# Nanobody variants against Bacillus mycoides SpoVG

The target is the putative septation protein SpoVG from Bacillus mycoides.

Target sequence: MEVTDVRLRRVNTEGRMRAIASITLDHEFVVHDIRVIDGNNGLFVAMPSKRTPDGEFRDIAHPINSNTRSKIQDAVLTEYHRLGELEEVEFEEAGAS

Starting nanobody, numbered sequentially rather than by an antibody scheme: EVQLVESGGGVVQPGGSLRLSCAASGFALSTGLSYWYRQAAGIERELIAAINYNMRRLYVDSVKGRFTISRDNSENTMYLQMNSLRAEDTGLYYCARFFIYKSGGRILAELIWGQGTLVTVSS

Computed backbone of the complex, before any changes:
């Protein structure tokens, strides 16, 4: 499973949310409402969730293993930083001329 | 036993070079985004470089062109090659990386830090 696209908008609000994103998996499936949150120990990537009738939050889409969790977080945070304070050193694509 | 251990710090003259290492244990660095931060006295830690699973490399403007982040997956070690060092590069250098774990049926992430390695640039 690969994250093949990230569409991210940085949010300039008073709350803890710093960005909202959508990811595309394997060019075939889109997950919306992924959020970058400024938590107590730094940024983290929150999966889309809904509040249940018992007052708890339940993820409506989430990874089921650590490798997938890492791929999603990596893709979202890389794009978040690229649109902010870091500059990517682009490696030229092979065969470009 | 999840940890990050930095090494390679030292005293160097302006214009000199150092190579920092960040060795990881308990997880593979190749699976996600890893960071270098630095902290000068009296200042908050500053994010200076990042490398993702796909070897995309990002830098803060002040080190771009002078520092190179890299990763050796076979050694499970990340590096920061620092060239053309300046006095303002003096500080504690930390590597940081999200550790991904399962808790209560959820997959969670926690940012973990090394202890830091001191770089002093002085004439």
């Amino acid at each position: 499973m690969e994250v093949t696209d990230v569409r991210l908008r940085r949010v300039n609000t008073e709350g803890r949310m710093r960005a909202i994103a959508s990811i595309t998996l394997d060019h075939e499936f889109v997950v919306h409402d992924i959020r970058v949150i400024d938590g107590n120990n730094g940024l983290f990537v929150a999966m889309p969730s809904k509040r249940t009738p018992d007052g708890e939050f339940r993820d409506i889409a989430h990874p089921i293993n650590s490798n997938t969790r890492s791929k999603i977080q990596d893709a979202v945070l890389t794009e978040y930083h690229r649109l902010g304070e870091l500059e990517e050193v682009e490696f030229e694509e092979a065969g470009a001329s | 036993e999840v940890q990050l251990v930095e090494s390679g710090g030292g005293v160097v003259q302006p214009g000199g070079s150092l190579r920092l290492s960040c060795a990881a244990s308990g997880f593979a660095l190749s699976t996600g985004l890893s960071y270098w931060y630095r902290q000068a006295a009296g200042i908050e830690r500053e994010l200076i470089a990042a490398i993702n699973y796909n070897m995309r490399r990002l830098y803060v403007d002040s080190v771009k062109g002078r520092f190179t982040i890299s990763r050796d997956n076979s050694e499970n070690t990340m590096y920061l090659q620092m060239n053309s060092l300046r006095a303002e590069d003096t500080g504690l250098y930390y590597c940081a990386r999200f550790f991904i774990y399962k808790s209560g049926g959820r997959i969670l992430a926690e940012l973990i830090w090394g202890q830091g390695t001191l770089v002093t640039v002085s004439s």

All structures and outcomes here are model-based predictions, and none has been checked by experiment.

## CDR3 and the start of the target helix

Once Ile107→Trp is introduced, the nanobody is predicted to become a much tighter binder. In CDR3, Ile107 lies against target Ile64, Asn65 and Arg69, where a loop runs into a helix. Trp107 covers Asn65, Ser66 and Arg69, and its backbone hydrogen-bonds to Arg69. Binder Leu47, in the framework, also picks up target Glu85. The broad indole ring probably fits this surface better than a short, branched side chain. This variant becomes the parent sequence, on which further mutations are made.

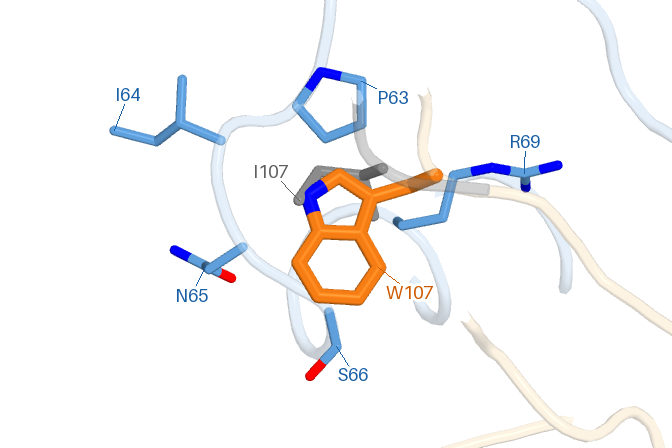
Ile107→Trp beside target Ile64, Asn65, Ser66 and Arg69, with the old side chain in gray, the new one in orange and target residues in blue. The close-ups each come from a single predicted structure, whose polar contacts are dashed; a bond that most other predictions lack is treated as absent in the text.

Predicted binding strength for the Ile100→Gln variant is lower than for the parent sequence. Ile100, also in CDR3, rests on target Ser66, Arg69 and Ser70. Gln100 instead contacts target Phe44, Val45 and Gln73 and hydrogen-bonds to the Val45 backbone, while binder Trp107 gains contact with Phe44. The new bond apparently does not repay the lost helix packing and the cost of taking an amide out of water. Ile100 stays.

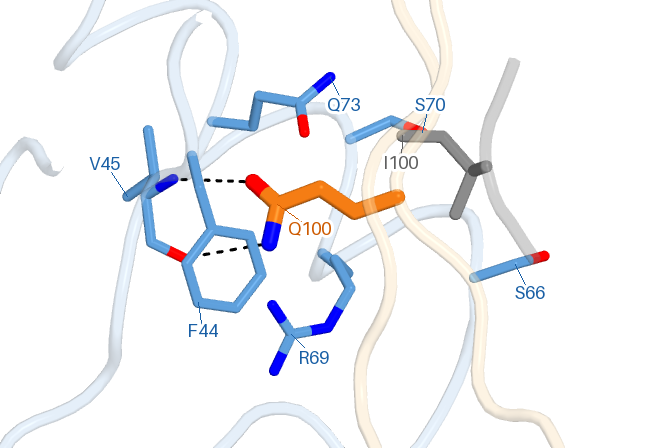
Ile100→Gln with target Phe44, Val45, Ser66, Arg69, Ser70 and Gln73.

## The helix face from Ser70 to His81

With Tyr35→Phe in place, the binder is expected to underperform the parent sequence by a wide margin. Tyr35, in CDR1, both lies against target His81 and hydrogen-bonds to it. Phenylalanine keeps the ring contact but cannot form the bond, and binder Leu47 loses target Glu85. Since only a hydroxyl is removed, its bond to His81 is the likely source of the difference. Tyrosine is kept.

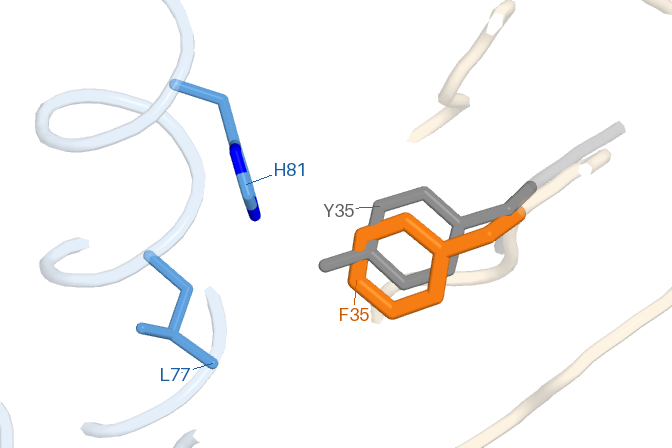
Tyr35→Phe with target Leu77 and His81.

Put simply, Leu33→Lys + Tyr35→His + Arg56→Asn makes the modelled binder stick to the target far less tightly. In the parent, Leu33 contacts target Asp74 and Leu77, Tyr35 engages His81, and Arg56 in CDR2 forms a salt bridge with target Glu88, though it also sits near the like charge of Arg82. The variant cannot be placed reliably on the target, so its contacts are unknown. Any of the three mutations could be responsible, and none is retained.

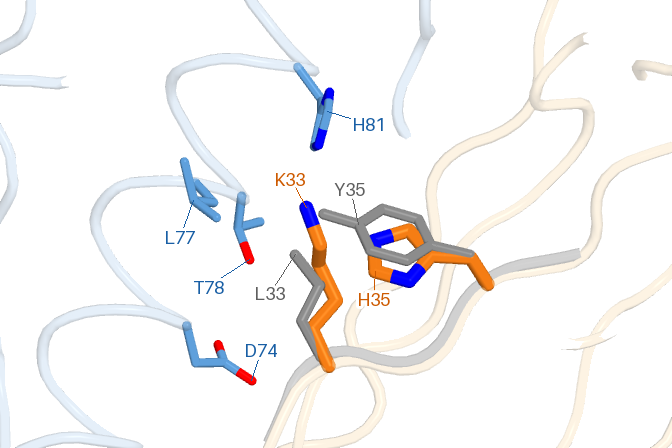
Leu33→Lys + Tyr35→His, superimposed on the parent's pose, with target Asp74, Leu77, Thr78 and His81.

As a result of Arg97→Tyr, much of the predicted affinity toward the target is lost. Arg97, at the base of CDR3, only grazes target Ser70, and the variant has no dependable binding pose. Direct contacts do not explain so large an effect. The arginine may help shape CDR3, and it stays in the parent sequence.

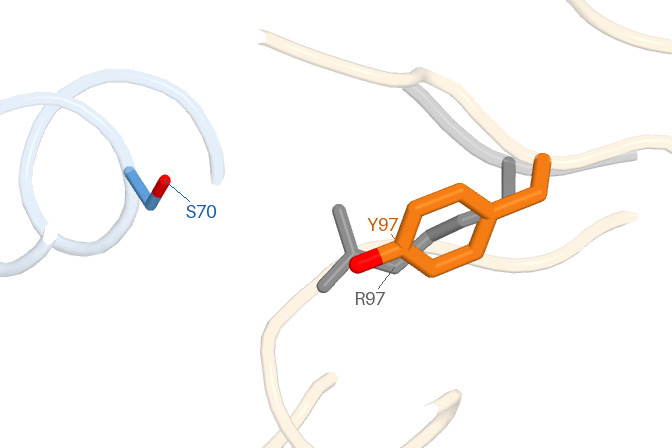
Arg97→Tyr near target Ser70.

Next to the parent sequence, the Tyr35→Asn variant is predicted to bind far worse. No trustworthy complex emerges to show what becomes of the contact with target His81. Asparagine can form hydrogen bonds, but it is much shorter than tyrosine and has no ring. Together with the phenylalanine result, this suggests that the site needs a polar group held at tyrosine's reach. The mutation is dropped.

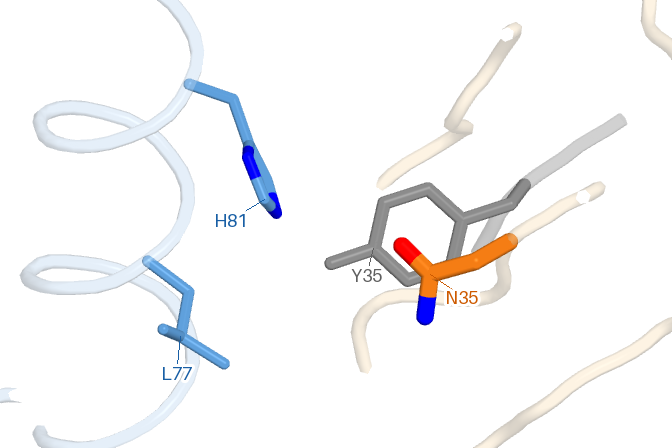
Tyr35→Asn with target Leu77 and His81.

Once Asn52→Gly is introduced, the nanobody becomes a much weaker binder in the predictions. Asn52, in CDR2, sits against target Asp74 and hydrogen-bonds to it, whereas glycine hardly reaches it. Binder Leu58 gains contact with target Thr78, but binder Leu47 and Arg56 lose their packing against Glu85 and Glu88, respectively. Removing a partner for the carboxylate is the likely cost, and glycine may also loosen the loop. Asn52 remains.

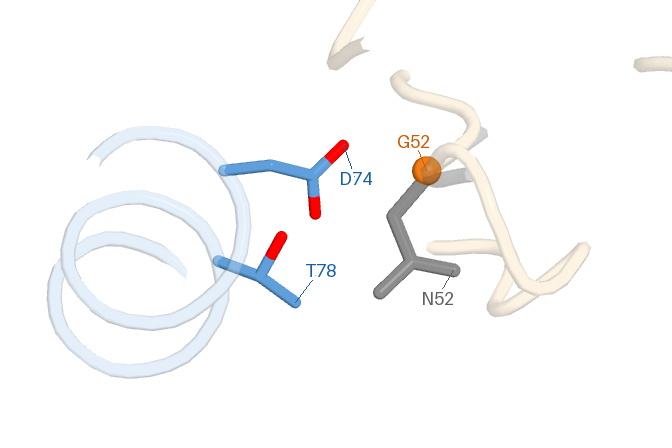
Asn52→Gly with target Asp74 and Thr78.

## The C-terminal stretch and the helix before it

Computed binding strength for the Tyr35→Asn + Leu58→Arg + Leu108→Tyr variant is lower than for the parent sequence. The nanobody adopts a different pose. Leu58, in CDR2, nestles among target Arg82, Leu86 and Glu88, while Arg58 lies farther along the chain at Phe91, Glu92 and Gly95, forming a salt bridge with Glu92. Asn35 and Tyr108 make no lasting contact, where Tyr35 holds target His81 and Leu108 brushes Arg69. The individual effects cannot be separated, and the parent is unchanged.

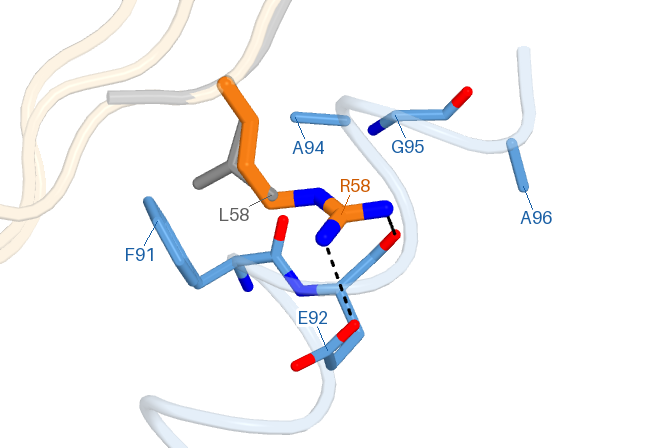
Leu58→Arg, with the parent superimposed on the variant's pose, beside target Phe91, Glu92 and Gly95.

With Leu33→Asp in place, the binder is predicted to fall far short of the parent sequence. Leu33, in CDR1, leans on target Asp74 and Leu77, and its backbone hydrogen-bonds to Asp74. The variant's position on the target is uncertain. In the parent's pose, aspartate would bring a negative charge close to both an acid and a hydrophobic side chain, a plausible reason for the loss. Leucine stays.

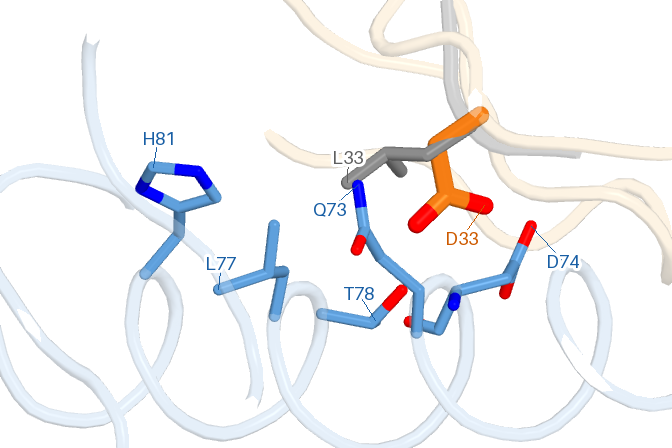
Leu33→Asp, superimposed on the parent's pose, with target Gln73, Asp74, Leu77, Thr78 and His81.

## The loops flanking the helix

Put simply, Trp107→Met is expected to make this binder hold the target much less tightly. Methionine keeps tryptophan's contacts with target Asn65, Ser66 and Arg69, including the backbone hydrogen bond, and adds Pro63 and Ile64. Binder Leu47 loses target Glu85. The local contacts alone do not account for the drop. Since isoleucine also does much worse, a large, rigid ring seems to matter more than touching additional residues. Trp107 is kept.

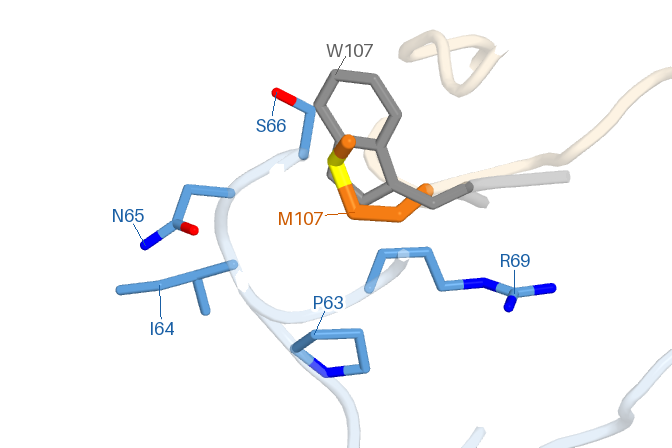
Trp107→Met with target Pro63, Ile64, Asn65, Ser66 and Arg69.

As a result of Tyr35→His + Arg57→Gly + Tyr59→Leu, computed affinity falls sharply. In the parent, the backbones of CDR2 residues Arg57 and Tyr59 pair with those of target Val89 and Glu87, respectively, and the Tyr59 ring rests on Val89. The variant yields no reliable pose. Glycine could loosen this pairing, but replacing Tyr35 is already costly in single variants, so the blame cannot be assigned. All three mutations are set aside.

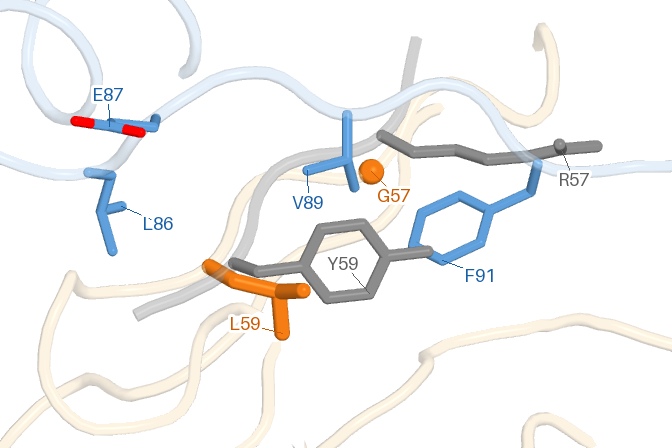
Arg57→Gly + Tyr59→Leu with target Leu86, Glu87, Val89 and Phe91.

Next to the parent sequence, the Arg57→Gln variant binds worse in the model. The main-chain hydrogen bond to target Val89 survives, as it requires no particular side chain. Elsewhere, binder Leu47 and Arg56 lose their packing against target Glu85 and Glu88. Arginine's charge may suit this acidic stretch, although the direct contacts at position 57 do not show why it is preferred. It is retained.

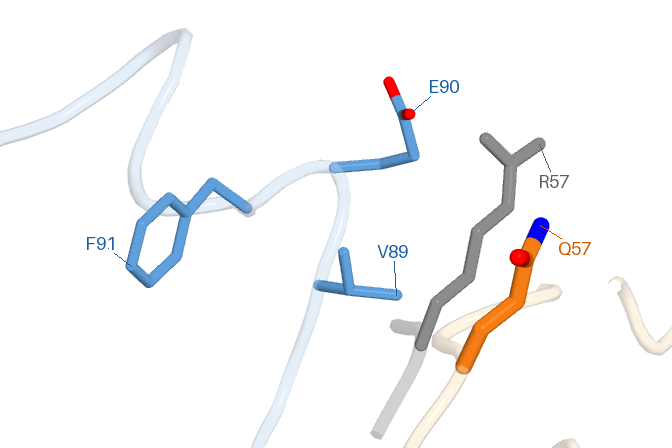
Arg57→Gln with target Val89, Glu90 and Phe91.

## CDR3 between Leu43 and Leu77 of the target

Once Tyr35→Ile + Phe98→Met + Leu111→Ile is introduced, the nanobody is predicted to be a far weaker binder. In the parent's CDR3, Phe98 contacts target Gln73 and Leu77, and Leu111 skims Asn41. The variant has no well-defined placement. Isoleucine cannot reproduce the Tyr35 hydrogen bond to target His81, which may be enough to explain the result and leaves the effects of the CDR3 mutations unknown. None is carried forward.

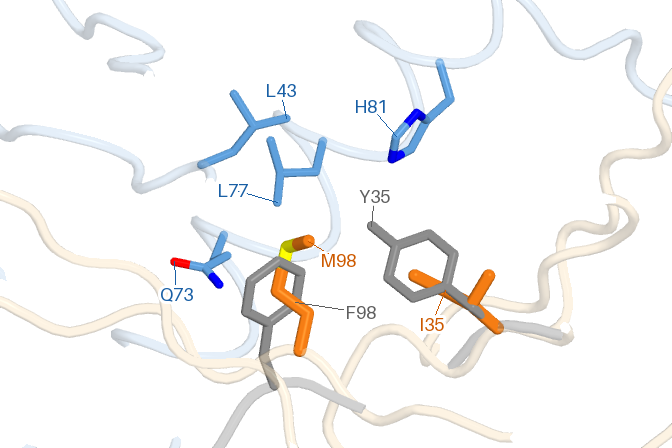
Tyr35→Ile + Phe98→Met, superimposed on the parent's pose, with target Leu43, Gln73, Leu77 and His81.

Predicted binding strength for the Phe98→Tyr variant is higher than for the parent sequence. The ring stays on target Leu77 and trades contact with Gln73 for Gly42, while the added hydroxyl hydrogen-bonds to the backbone of target Leu43. The gain probably comes from satisfying a main-chain polar group while preserving hydrophobic packing. Tyr98 joins Trp107 in the parent sequence.

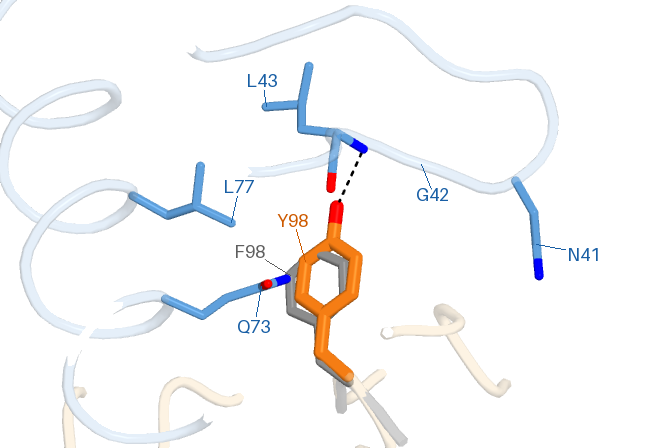
Phe98→Tyr with target Gly42, Leu43, Gln73 and Leu77.

## CDR2 and its target neighbours

With Ala50→Ser in place, the binder is expected to underperform the parent sequence. Either residue makes only glancing contact with target Leu86. Binder Arg56 and Leu58 gain contacts with target Thr78 and Glu87, respectively, but binder Arg57 loses its main-chain bond to Val89. The effect therefore looks indirect, with the hydroxyl perhaps shifting how CDR2 sits. Alanine stays.

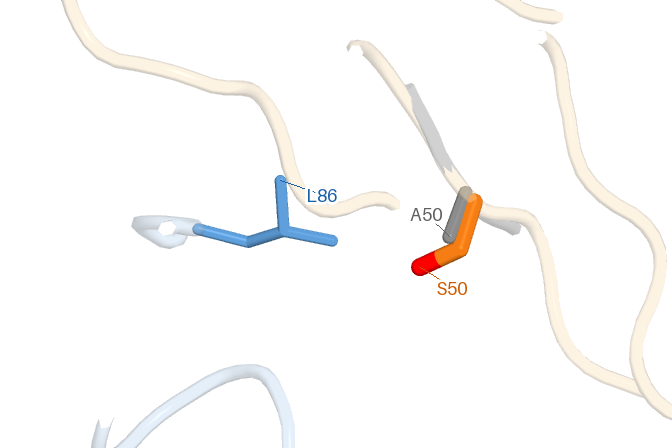
Ala50→Ser near target Leu86.

Put simply, Tyr59→Asn makes the modelled binder stick less tightly. Asn59 preserves the backbone pairing with target Glu87 and the contact with Val89, but binder Lys64 stops packing against both. New contacts elsewhere, including a salt bridge from binder Arg106 to target Asp59, do not make up the difference. An aromatic ring may help organize this patch, and the mutation is not kept.

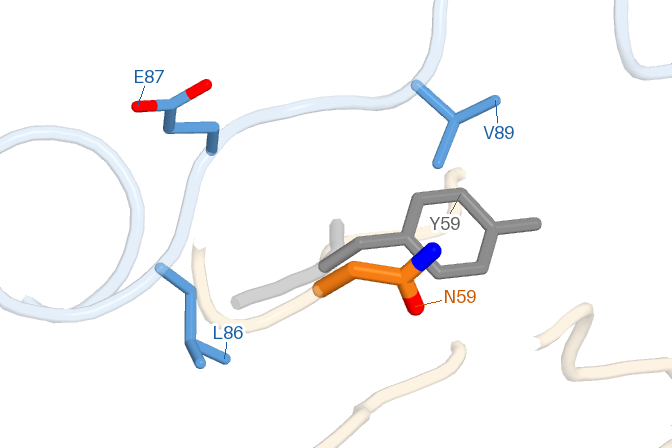
Tyr59→Asn with target Leu86, Glu87 and Val89.

As a result of Tyr53→Arg + Tyr59→Phe + Glu110→His, predicted affinity toward the target is gained. Position 53 exchanges a hydrogen bond to target Glu2 for one to Asn67 and keeps its packing and backbone bond with Asp74. Arg53 also lies against target Lys71 despite their like charges. Phe59 retains tyrosine's contacts with target Glu87 and Val89, and His110 in CDR3 settles against target Asn41, which glutamate scarcely reaches. Binder Asn52 gains a hydrogen bond to target Thr78, while binder Leu33 loses its packing against Asp74. No single mutation can be credited, and all three are carried forward.

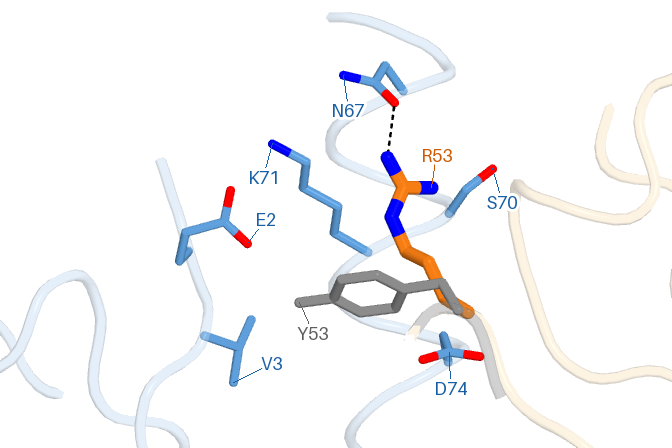
Tyr53→Arg with target Glu2, Asn67, Lys71 and Asp74.

## The whole interface

The best design of the series carries Tyr53→Arg + Tyr59→Phe + Phe98→Tyr + Ile107→Trp + Glu110→His and is predicted to bind far better than the starting nanobody.

Its sequence: EVQLVESGGGVVQPGGSLRLSCAASGFALSTGLSYWYRQAAGIERELIAAINRNMRRLFVDSVKGRFTISRDNSENTMYLQMNSLRAEDTGLYYCARYFIYKSGGRWLAHLIWGQGTLVTVSS

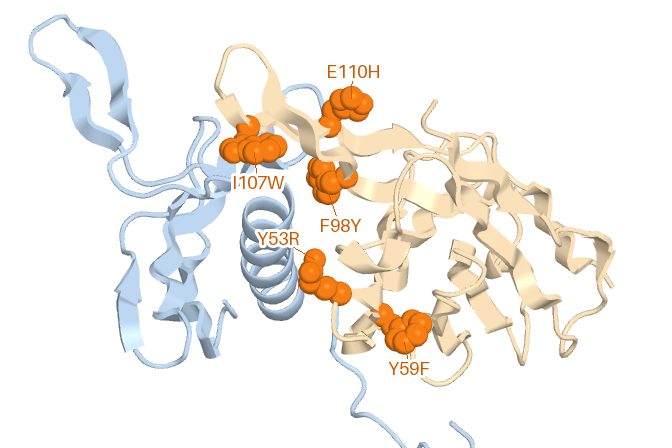
The whole complex, with the target in pale blue, the binder in pale orange and side chains that differ from the start as orange spheres.

The predictions favor a binder that grips the target helix and the loops on either side. On the helix, they favor tyrosine at binder position 35 for His81, a hydrophobic leucine at 33 for Leu77, and asparagine at 52 beside Asp74 and Thr78. In CDR3, they favor tryptophan at 107 over target Asn65, Ser66 and Arg69, isoleucine at 100 against Arg69, and tyrosine at 98 linking Leu77 to the Leu43 backbone. Binder positions 57 and 59 pair through their backbones with target Val89 and Glu87, and do best as arginine and an aromatic residue, respectively.

The predictions disfavor removing the hydroxyl or ring at binder position 35, placing an acid at 33 or glycine at 52, and using the non-aromatic side chains tried at 107. They also disfavor the polar replacements tried at 50, 59 and 100, even where new contacts appear. Arg97 is best left alone, since a residue with little target contact is not necessarily free to change.